Designing a minibinder against a DUF4399 domain-containing protein

The target is a DUF4399 domain-containing protein from a Chloroflexota bacterium.

Target sequence: MTISVQWTGPELVPAANATRLEDYHLHYFLDEDATPYLNTSTLTPVPMGNPRIVHTANLQVPFEGVPAGSHTVTVMLSGSNHITVTPPLSAQVTFTAQ

Starting minibinder: SPSGGLTSEEYREYMRMAEEAVREIRRARSDAERERLVREAYFAAYAGLRAKLPSVSDEEFERRLAPAFADFQRLIREAAAQ

Modelled complex:
Amino acid sequence: MTISVQWTGPELVPAANATRLEDYHLHYFLDEDATPYLNTSTLTPVPMGNPRIVHTANLQVPFEGVPAGSHTVTVMLSGSNHITVTPPLSAQVTFTAQ
Amino acid sequence: SPSGGLTSEEYREYMRMAEEAVREIRRARSDAERERLVREAYFAAYAGLRAKLPSVSDEEFERRLAPAFADFQRLIREAAAQ
């Protein structure tokens, strides 16, 4: 399953290539609660190393090996430090896998 | 194991960056300045170390960093709470 995002803001920059805080990228949360990371009072960076959370500048992300049934992907915009922009910007999509 | 975590030298440098950031955050004079300093601390910790390891893949870098990141985050959160 490939999740696609429409984006009309500044060109996204992979975190590995970022040179400024305002070099933005996306985090795709597959069946993960994004709410703690959208909280601008705590400024909690999105964790690294969780295979269900993909951080990328790509507007299309394939999710492979997804179990059959209903799934939810939340996408959020972050600065190069993996912390939500202020105010938060996110979207959510639900899909059914075979 | 050399496949997990930062080397001792990398860890010491990472925590040195944390200590510098803690000092700056504790001196912040407004909530807005504190937020900016917190955001800058996380950027420096990630980008600065990543730049020193140009031949390491993103996956390997993230795997190496993850154990130390919790320590860094703990220090930053404590400083920001004053």
């Amino acid at each position: 399953m490939t999740i696609s995002v429409q984006w009309t803001g500044p060109e996204l920059v992979p975190a590995a290539n970022a040179t400024r805080l305002e070099d933005y990228h996306l985090h795709y949360f597959l069946d993960e609660d994004a709410t703690p990371y959208l909280n601008t009072s705590t400024l909690t960076p999105v964790p690294m190393g969780n295979p269900r959370i993909v951080h990328t500048a790509n507007l299309q992300v394939p999710f492979e090996g997804v179990p059959a049934g209903s799934h939810t992907v939340t996408v959020m915009l972050s600065g190069s430090n993996h912390i939500t922009v202020t105010p938060p910007l996110s979207a959510q999509v639900t899909f059914t896998a075979q | 194991s050399p496949s997990g975590g930062l080397t001792s030298e990398e860890y010491r440098e990472y925590m040195r960056m944390a200590e510098e950031a803690v000092r700056e955050i504790r001196r912040a004079r407004s909530d807005a300045e504190r937020e900016r300093l917190v955001r800058e601390a996380y950027f420096a910790a990630y980008a600065g170390l990543r730049a020193k390891l140009p031949s390491v893949s993103d996956e390997e870098f993230e795997r190496r960093l993850a154990p130390a990141f919790a320590d860094f985050q703990r220090l930053i959160r404590e400083a920001a709470a004053q």

Nothing here is measured at the bench; all structures and outcomes are computed predictions.

1. The first round puts alanine in place of Arg77, a residue on the binder's third helix that hydrogen-bonds to target Thr44. The prediction is a better binder, so this becomes the parent, the design that further swaps build on. Ala77 makes no lasting contact, while binder Asp58 now rests against target Ala16. The Thr44 bond seems dispensable, and the binder may settle differently without it.

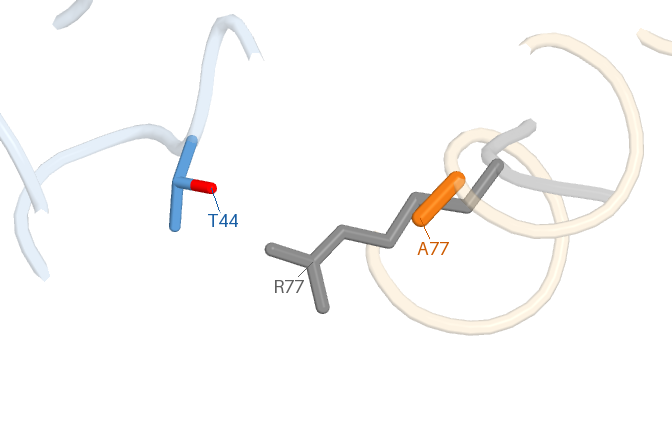
Alanine in place of Arg77 near target Thr44, with the old side chain gray, the new one orange and the target's residues blue. In every panel, a dashed line is a polar contact in that particular model; only those that persist from model to model count as bonds in the text.

2. Next comes glutamine in place of Glu62, which sits on helix 3, touches target Met48 and hydrogen-bonds to target His55. Should this swap be adopted, the target is predicted to be held more weakly, so the parent stays. Gln62 touches both residues but loses the hydrogen bond, and binder Arg39 loses its bonds to target Thr84 and Thr86. Those polar losses may explain the drop in this background.

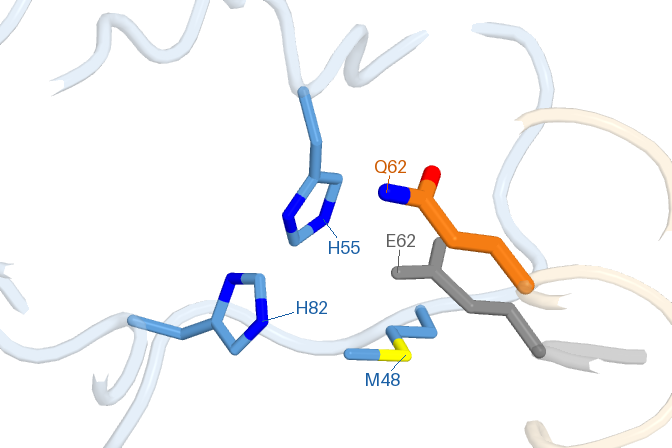
Glutamine in place of Glu62, with target Met48, His55 and His82.

3. Glycine goes in place of Phe69, whose ring reaches from helix 3 to target Pro45 and Met48. Computed against the parent, the outcome is negative for binding, and Phe69 is kept. Gly69 has no stable contact with the target. It likely leaves this nonpolar patch uncovered, and glycine also tends to loosen a helix.

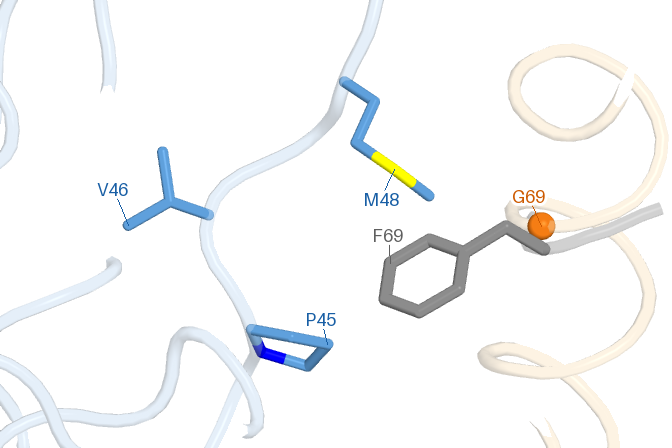
Glycine in place of Phe69, with target Pro45, Val46 and Met48.

4. This round tries isoleucine in place of Phe43, a helix 2 residue lying against target Ala18, Thr19, Arg20, Leu21 and Ser80. The prediction marks it as probably a much worse binder, and it is dropped. No reliable bound arrangement emerges. Isoleucine is also hydrophobic, so these target loops presumably need the reach and flat face of the ring.

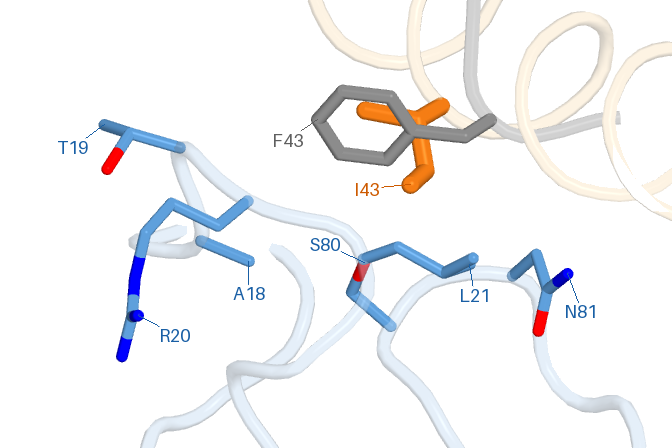
Isoleucine in place of Phe43, with target Ala18 through Leu21, Ser80 and Asn81.

5. Three swaps come together: arginine in place of Glu35, isoleucine in place of Phe43 and arginine in place of Phe69. Glu35, on helix 2, touches target Leu43; Phe43 covers the loop around target Arg20, and Phe69 meets target Pro45 and Met48. Should the set be adopted, the expected hold on the target is far weaker, so the parent stands. The variant cannot be placed with confidence. Isoleucine does that alone, so we learn little about either arginine.

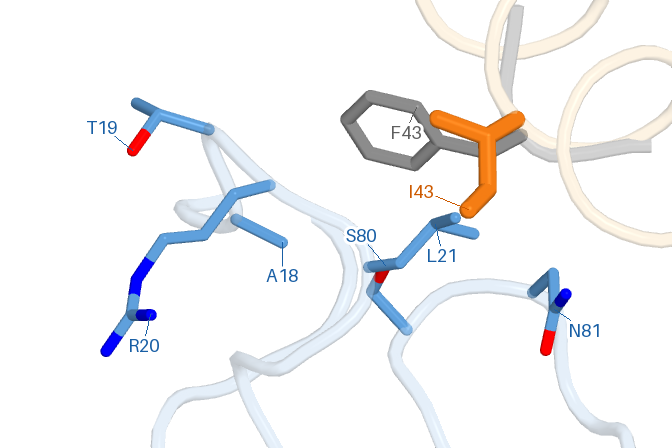
Isoleucine in place of Phe43, with the variant overlaid on the parent's pose beside target Ala18 through Leu21 and Ser80.

6. Here leucine goes in place of Gln73, which leans on target Pro45 from helix 3. Against the parent, the computed outcome is strongly negative for binding, and Gln73 stays. There is no dependable complex to inspect. Leucine beside proline looks chemically reasonable, and the contacts don't explain the loss; perhaps this spot needs a polar group facing water.

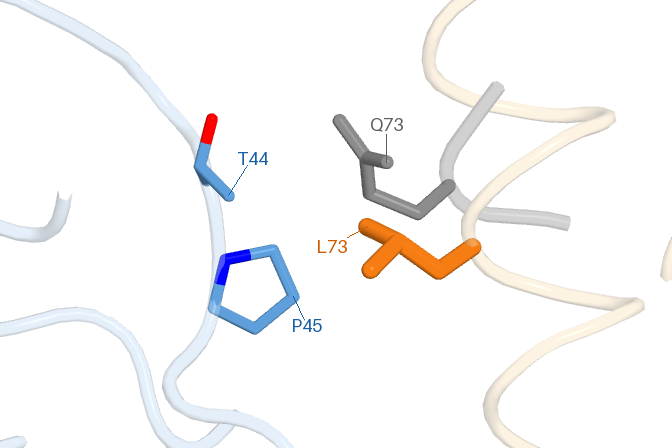
Leucine in place of Gln73, with target Thr44 and Pro45.

7. The swap is lysine in place of Tyr42, a helix 2 residue that contacts target Pro45 and Ile83. It is predicted to give a far worse binder and is discarded. The binding mode becomes uncertain. A flexible, charged chain is probably a poor substitute for a ring bridging two nonpolar side chains.

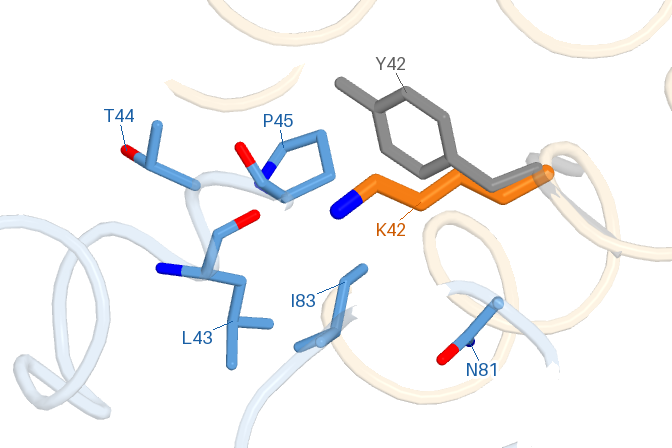
Lysine in place of Tyr42, with the variant overlaid on the parent's pose near target Leu43, Pro45, Asn81 and Ile83.

8. Now glutamine goes in place of Phe43, the ring against target Ala18 through Leu21 and Ser80. Should it be adopted, the target is expected to be held much more weakly, so Phe43 remains. No convincing docked structure results. With both a polar and a branched nonpolar replacement faring badly, the aromatic shape looks like the important feature.

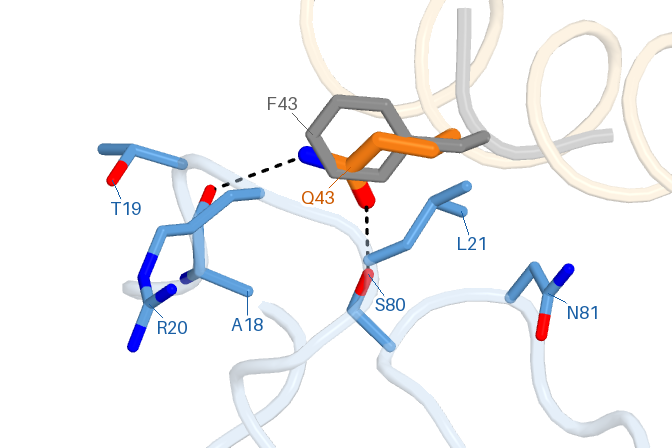
Glutamine in place of Phe43, with target Ala18 through Leu21, Ser80 and Asn81.

9. This round has leucine in place of Ala66, whose methyl group on helix 3 touches target Met48. The computed effect on binding is strongly negative relative to the parent, which is retained. Leu66 still reaches Met48, but binder Tyr46 no longer does. The extra bulk may disturb the fit around that methionine.

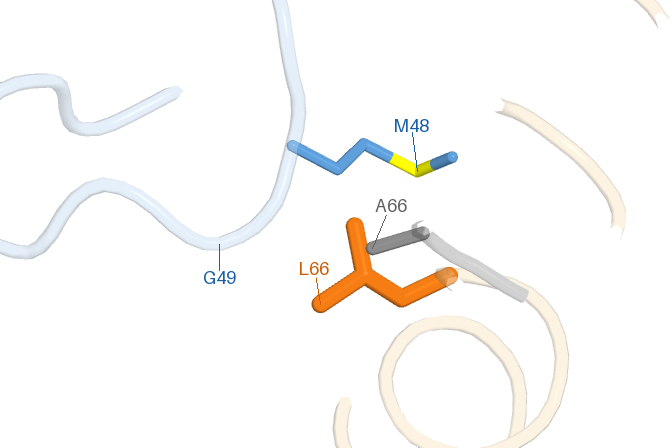
Leucine in place of Ala66, with target Met48 and Gly49.

10. Tyrosine goes in place of Phe69, the ring on target Pro45 and Met48. By prediction this is probably a better binder, and it becomes the parent. Tyr69 keeps both contacts, adds target Pro47 and His82, and hydrogen-bonds to the backbone of target Val46. The likely advantage is that the ring still covers the nonpolar patch while the added hydroxyl finds a partner in the loop's backbone.

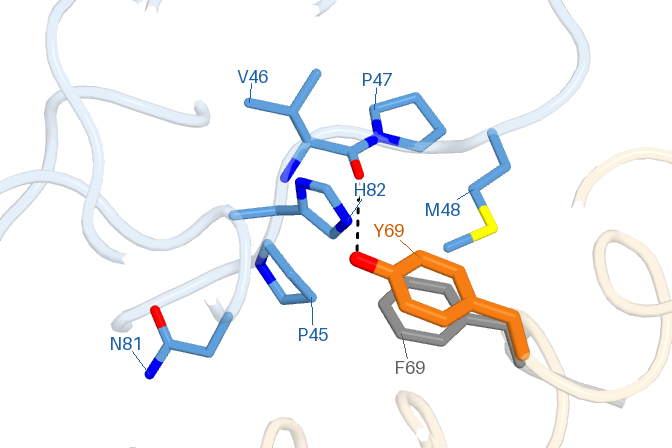
Tyrosine in place of Phe69, with target Pro45 through Met48 and His82.

11. This variant combines tyrosine in place of Phe43, glutamate in place of Asp58 and asparagine in place of Tyr69. Phe43 lies on target Ala18 through Leu21 and Ser80, Asp58 (helix 3) on target Ala16, and Tyr69 on the target's Pro45 loop and His82. Should these be adopted, the modelled grip is far weaker, so none is carried forward. Tyr43 bonds to the backbone of target Thr19 and Arg20 but leaves Ala18 and Ser80. Glu58 still touches target Ala16, while Asn69 keeps only target Met48. Lost ring packing plausibly outweighs the new hydrogen bonds, though no swap is isolated.

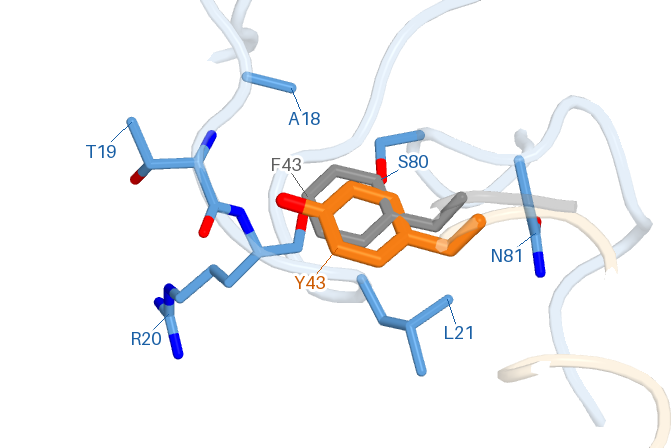
Tyrosine in place of Phe43, with target Ala18 through Leu21, Ser80 and Asn81.

12. The swaps are alanine in place of Val38, phenylalanine in place of Arg39 and threonine in place of Glu62. On helix 2, Val38 touches target Leu43, while Arg39 contacts target Leu21 and Ile83 and hydrogen-bonds to Asn81, Thr84 and Thr86. Glu62 meets target Met48 and His55. Computed against the parent, the outcome is heavily negative for binding, and the set is rejected. The complex is too uncertain to read. Lost packing and lost hydrogen bonds could both contribute, but their effects can't be separated.

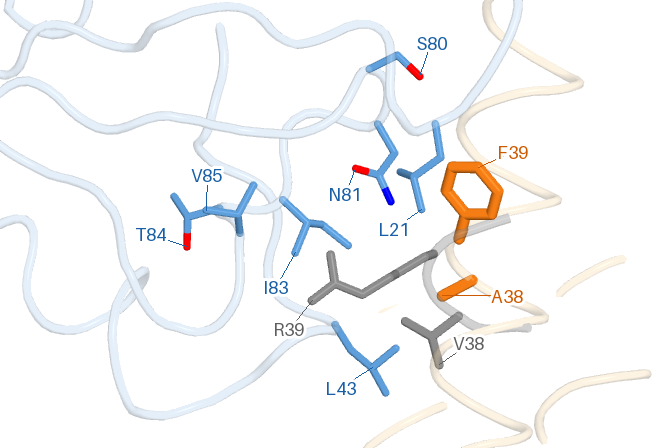
Phenylalanine in place of Arg39 and alanine in place of Val38, with target Leu21, Leu43, Asn81, Ile83 and Thr84.

13. Glutamine in place of Glu62 returns, now alongside Tyr69; the glutamate again touches target Met48 and bonds to His55. The prediction is a worse binder, leaving the parent unchanged. Gln62 contacts both without the hydrogen bond. Binder Tyr42 and Phe43 gain target Asn81, but other contacts go, including binder Asp58 with target Ala16. As in round 2, the gains apparently fail to cover the losses.

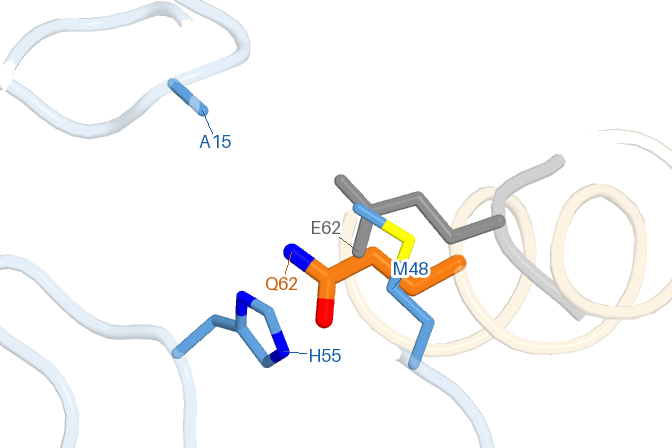
Glutamine in place of Glu62, with target Ala15, Met48 and His55.

14. Isoleucine in place of Phe43 also comes up on this parent, where the ring still covers target Ala18 through Leu21 and Ser80. Should it be adopted, the predicted hold is far looser, so it is set aside. Again there is no trustworthy placement, suggesting that Tyr69 cannot make up for the missing ring.

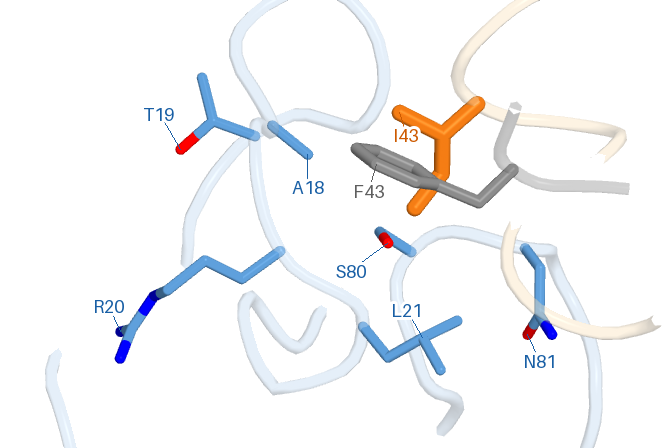
Isoleucine in place of Phe43, beside target Ala18 through Leu21, Ser80 and Asn81.

15. Serine goes in place of Ala66, the small residue against target Met48. Compared with the parent, the computed outcome is sharply negative for binding, and alanine stays. Ser66 keeps that contact and even hydrogen-bonds to the Met48 backbone, so the contacts don't account for the result. Taken with round 9, it suggests the position needs something both small and nonpolar.

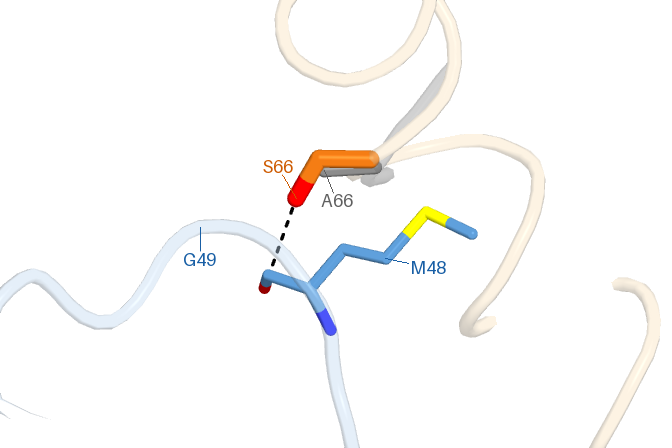
Serine in place of Ala66, with target Met48 and Gly49.

16. Helix 3 receives glutamine in place of Glu62, arginine in place of Ala77 and leucine in place of Ala80. Glu62 touches target Met48 and bonds to His55; neither alanine has a lasting target contact. The combination is predicted to be a better binder and becomes the parent. Gln62 contacts both residues without the bond, while Arg77 and Leu80 make no consistent contact. Binder Tyr42 and Phe43 gain target Asn81 and binder Tyr46 gains target Ala15, although binder Arg39 lets go of target Leu21, Thr84 and Thr86. Gln62 alone brings the same gains and fares worse, so the contacts don't explain this. The other swaps may act through the binder's own fold, but neither can be credited individually.

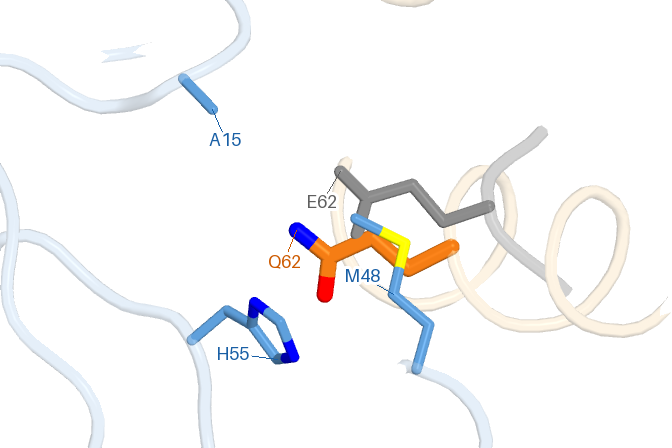
Glutamine in place of Glu62, beside target Ala15, Met48 and His55.

17. This round brings leucine in place of Tyr42, glutamate in place of Arg50 and aspartate in place of Gln62. Tyr42 touches target Pro45, Asn81 and Ile83, Arg50 (helix 2) touches target Ala16, and Gln62 meets target Met48 and His55. Should the three be adopted, the target is expected to be held far more weakly, so the parent is kept. No clear bound structure emerges. Losing the ring would fit round 7, but the added negative charge could matter too.

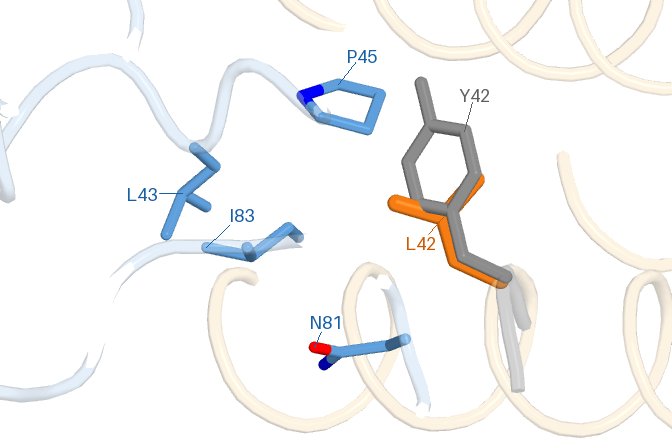
Leucine in place of Tyr42, with the variant overlaid on the parent's pose near target Leu43, Pro45, Asn81 and Ile83.

The best design overall comes from round 16 and is predicted to bind far better than the start, with a confidently modelled interface. It carries glutamine in place of Glu62, tyrosine in place of Phe69 and leucine in place of Ala80; position 77 is back to its original arginine.

Final sequence: SPSGGLTSEEYREYMRMAEEAVREIRRARSDAERERLVREAYFAAYAGLRAKLPSVSDEEFQRRLAPAYADFQRLIREALAQ

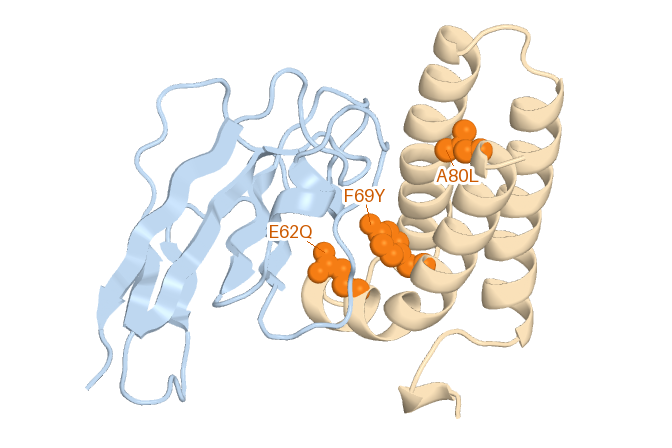
The whole final complex, with the target pale blue, the binder pale orange and side chains that differ from the start as orange spheres.

For this target, the predictions favor aromatic rings presented by two helices to a surface made mostly of loops. Binder position 43 prefers phenylalanine against target Ala18 through Leu21, Ser80 and Asn81. Binder Tyr42 bridges target Pro45 and Ile83. Position 69 does best with tyrosine, which covers the target's Pro45 to Met48 stretch and bonds to its backbone.

Around the rings, the predictions favor alanine at binder position 66, next to target Met48, and glutamine at 73, next to target Pro45. At 62, glutamate wins as a single change, and glutamine comes out ahead only together with Arg77 and Leu80. Binder Glu35, Val38, Arg39, Tyr46 and Arg50 also line the interface, but none is tested alone.

What to avoid, on these predictions, is replacing the rings with nonaromatic residues, adding bulk or polarity at 66, or putting leucine at 73. An extra hydrogen bond is not enough to recommend a swap: the favored one, at Tyr69, comes with the existing packing preserved and extended.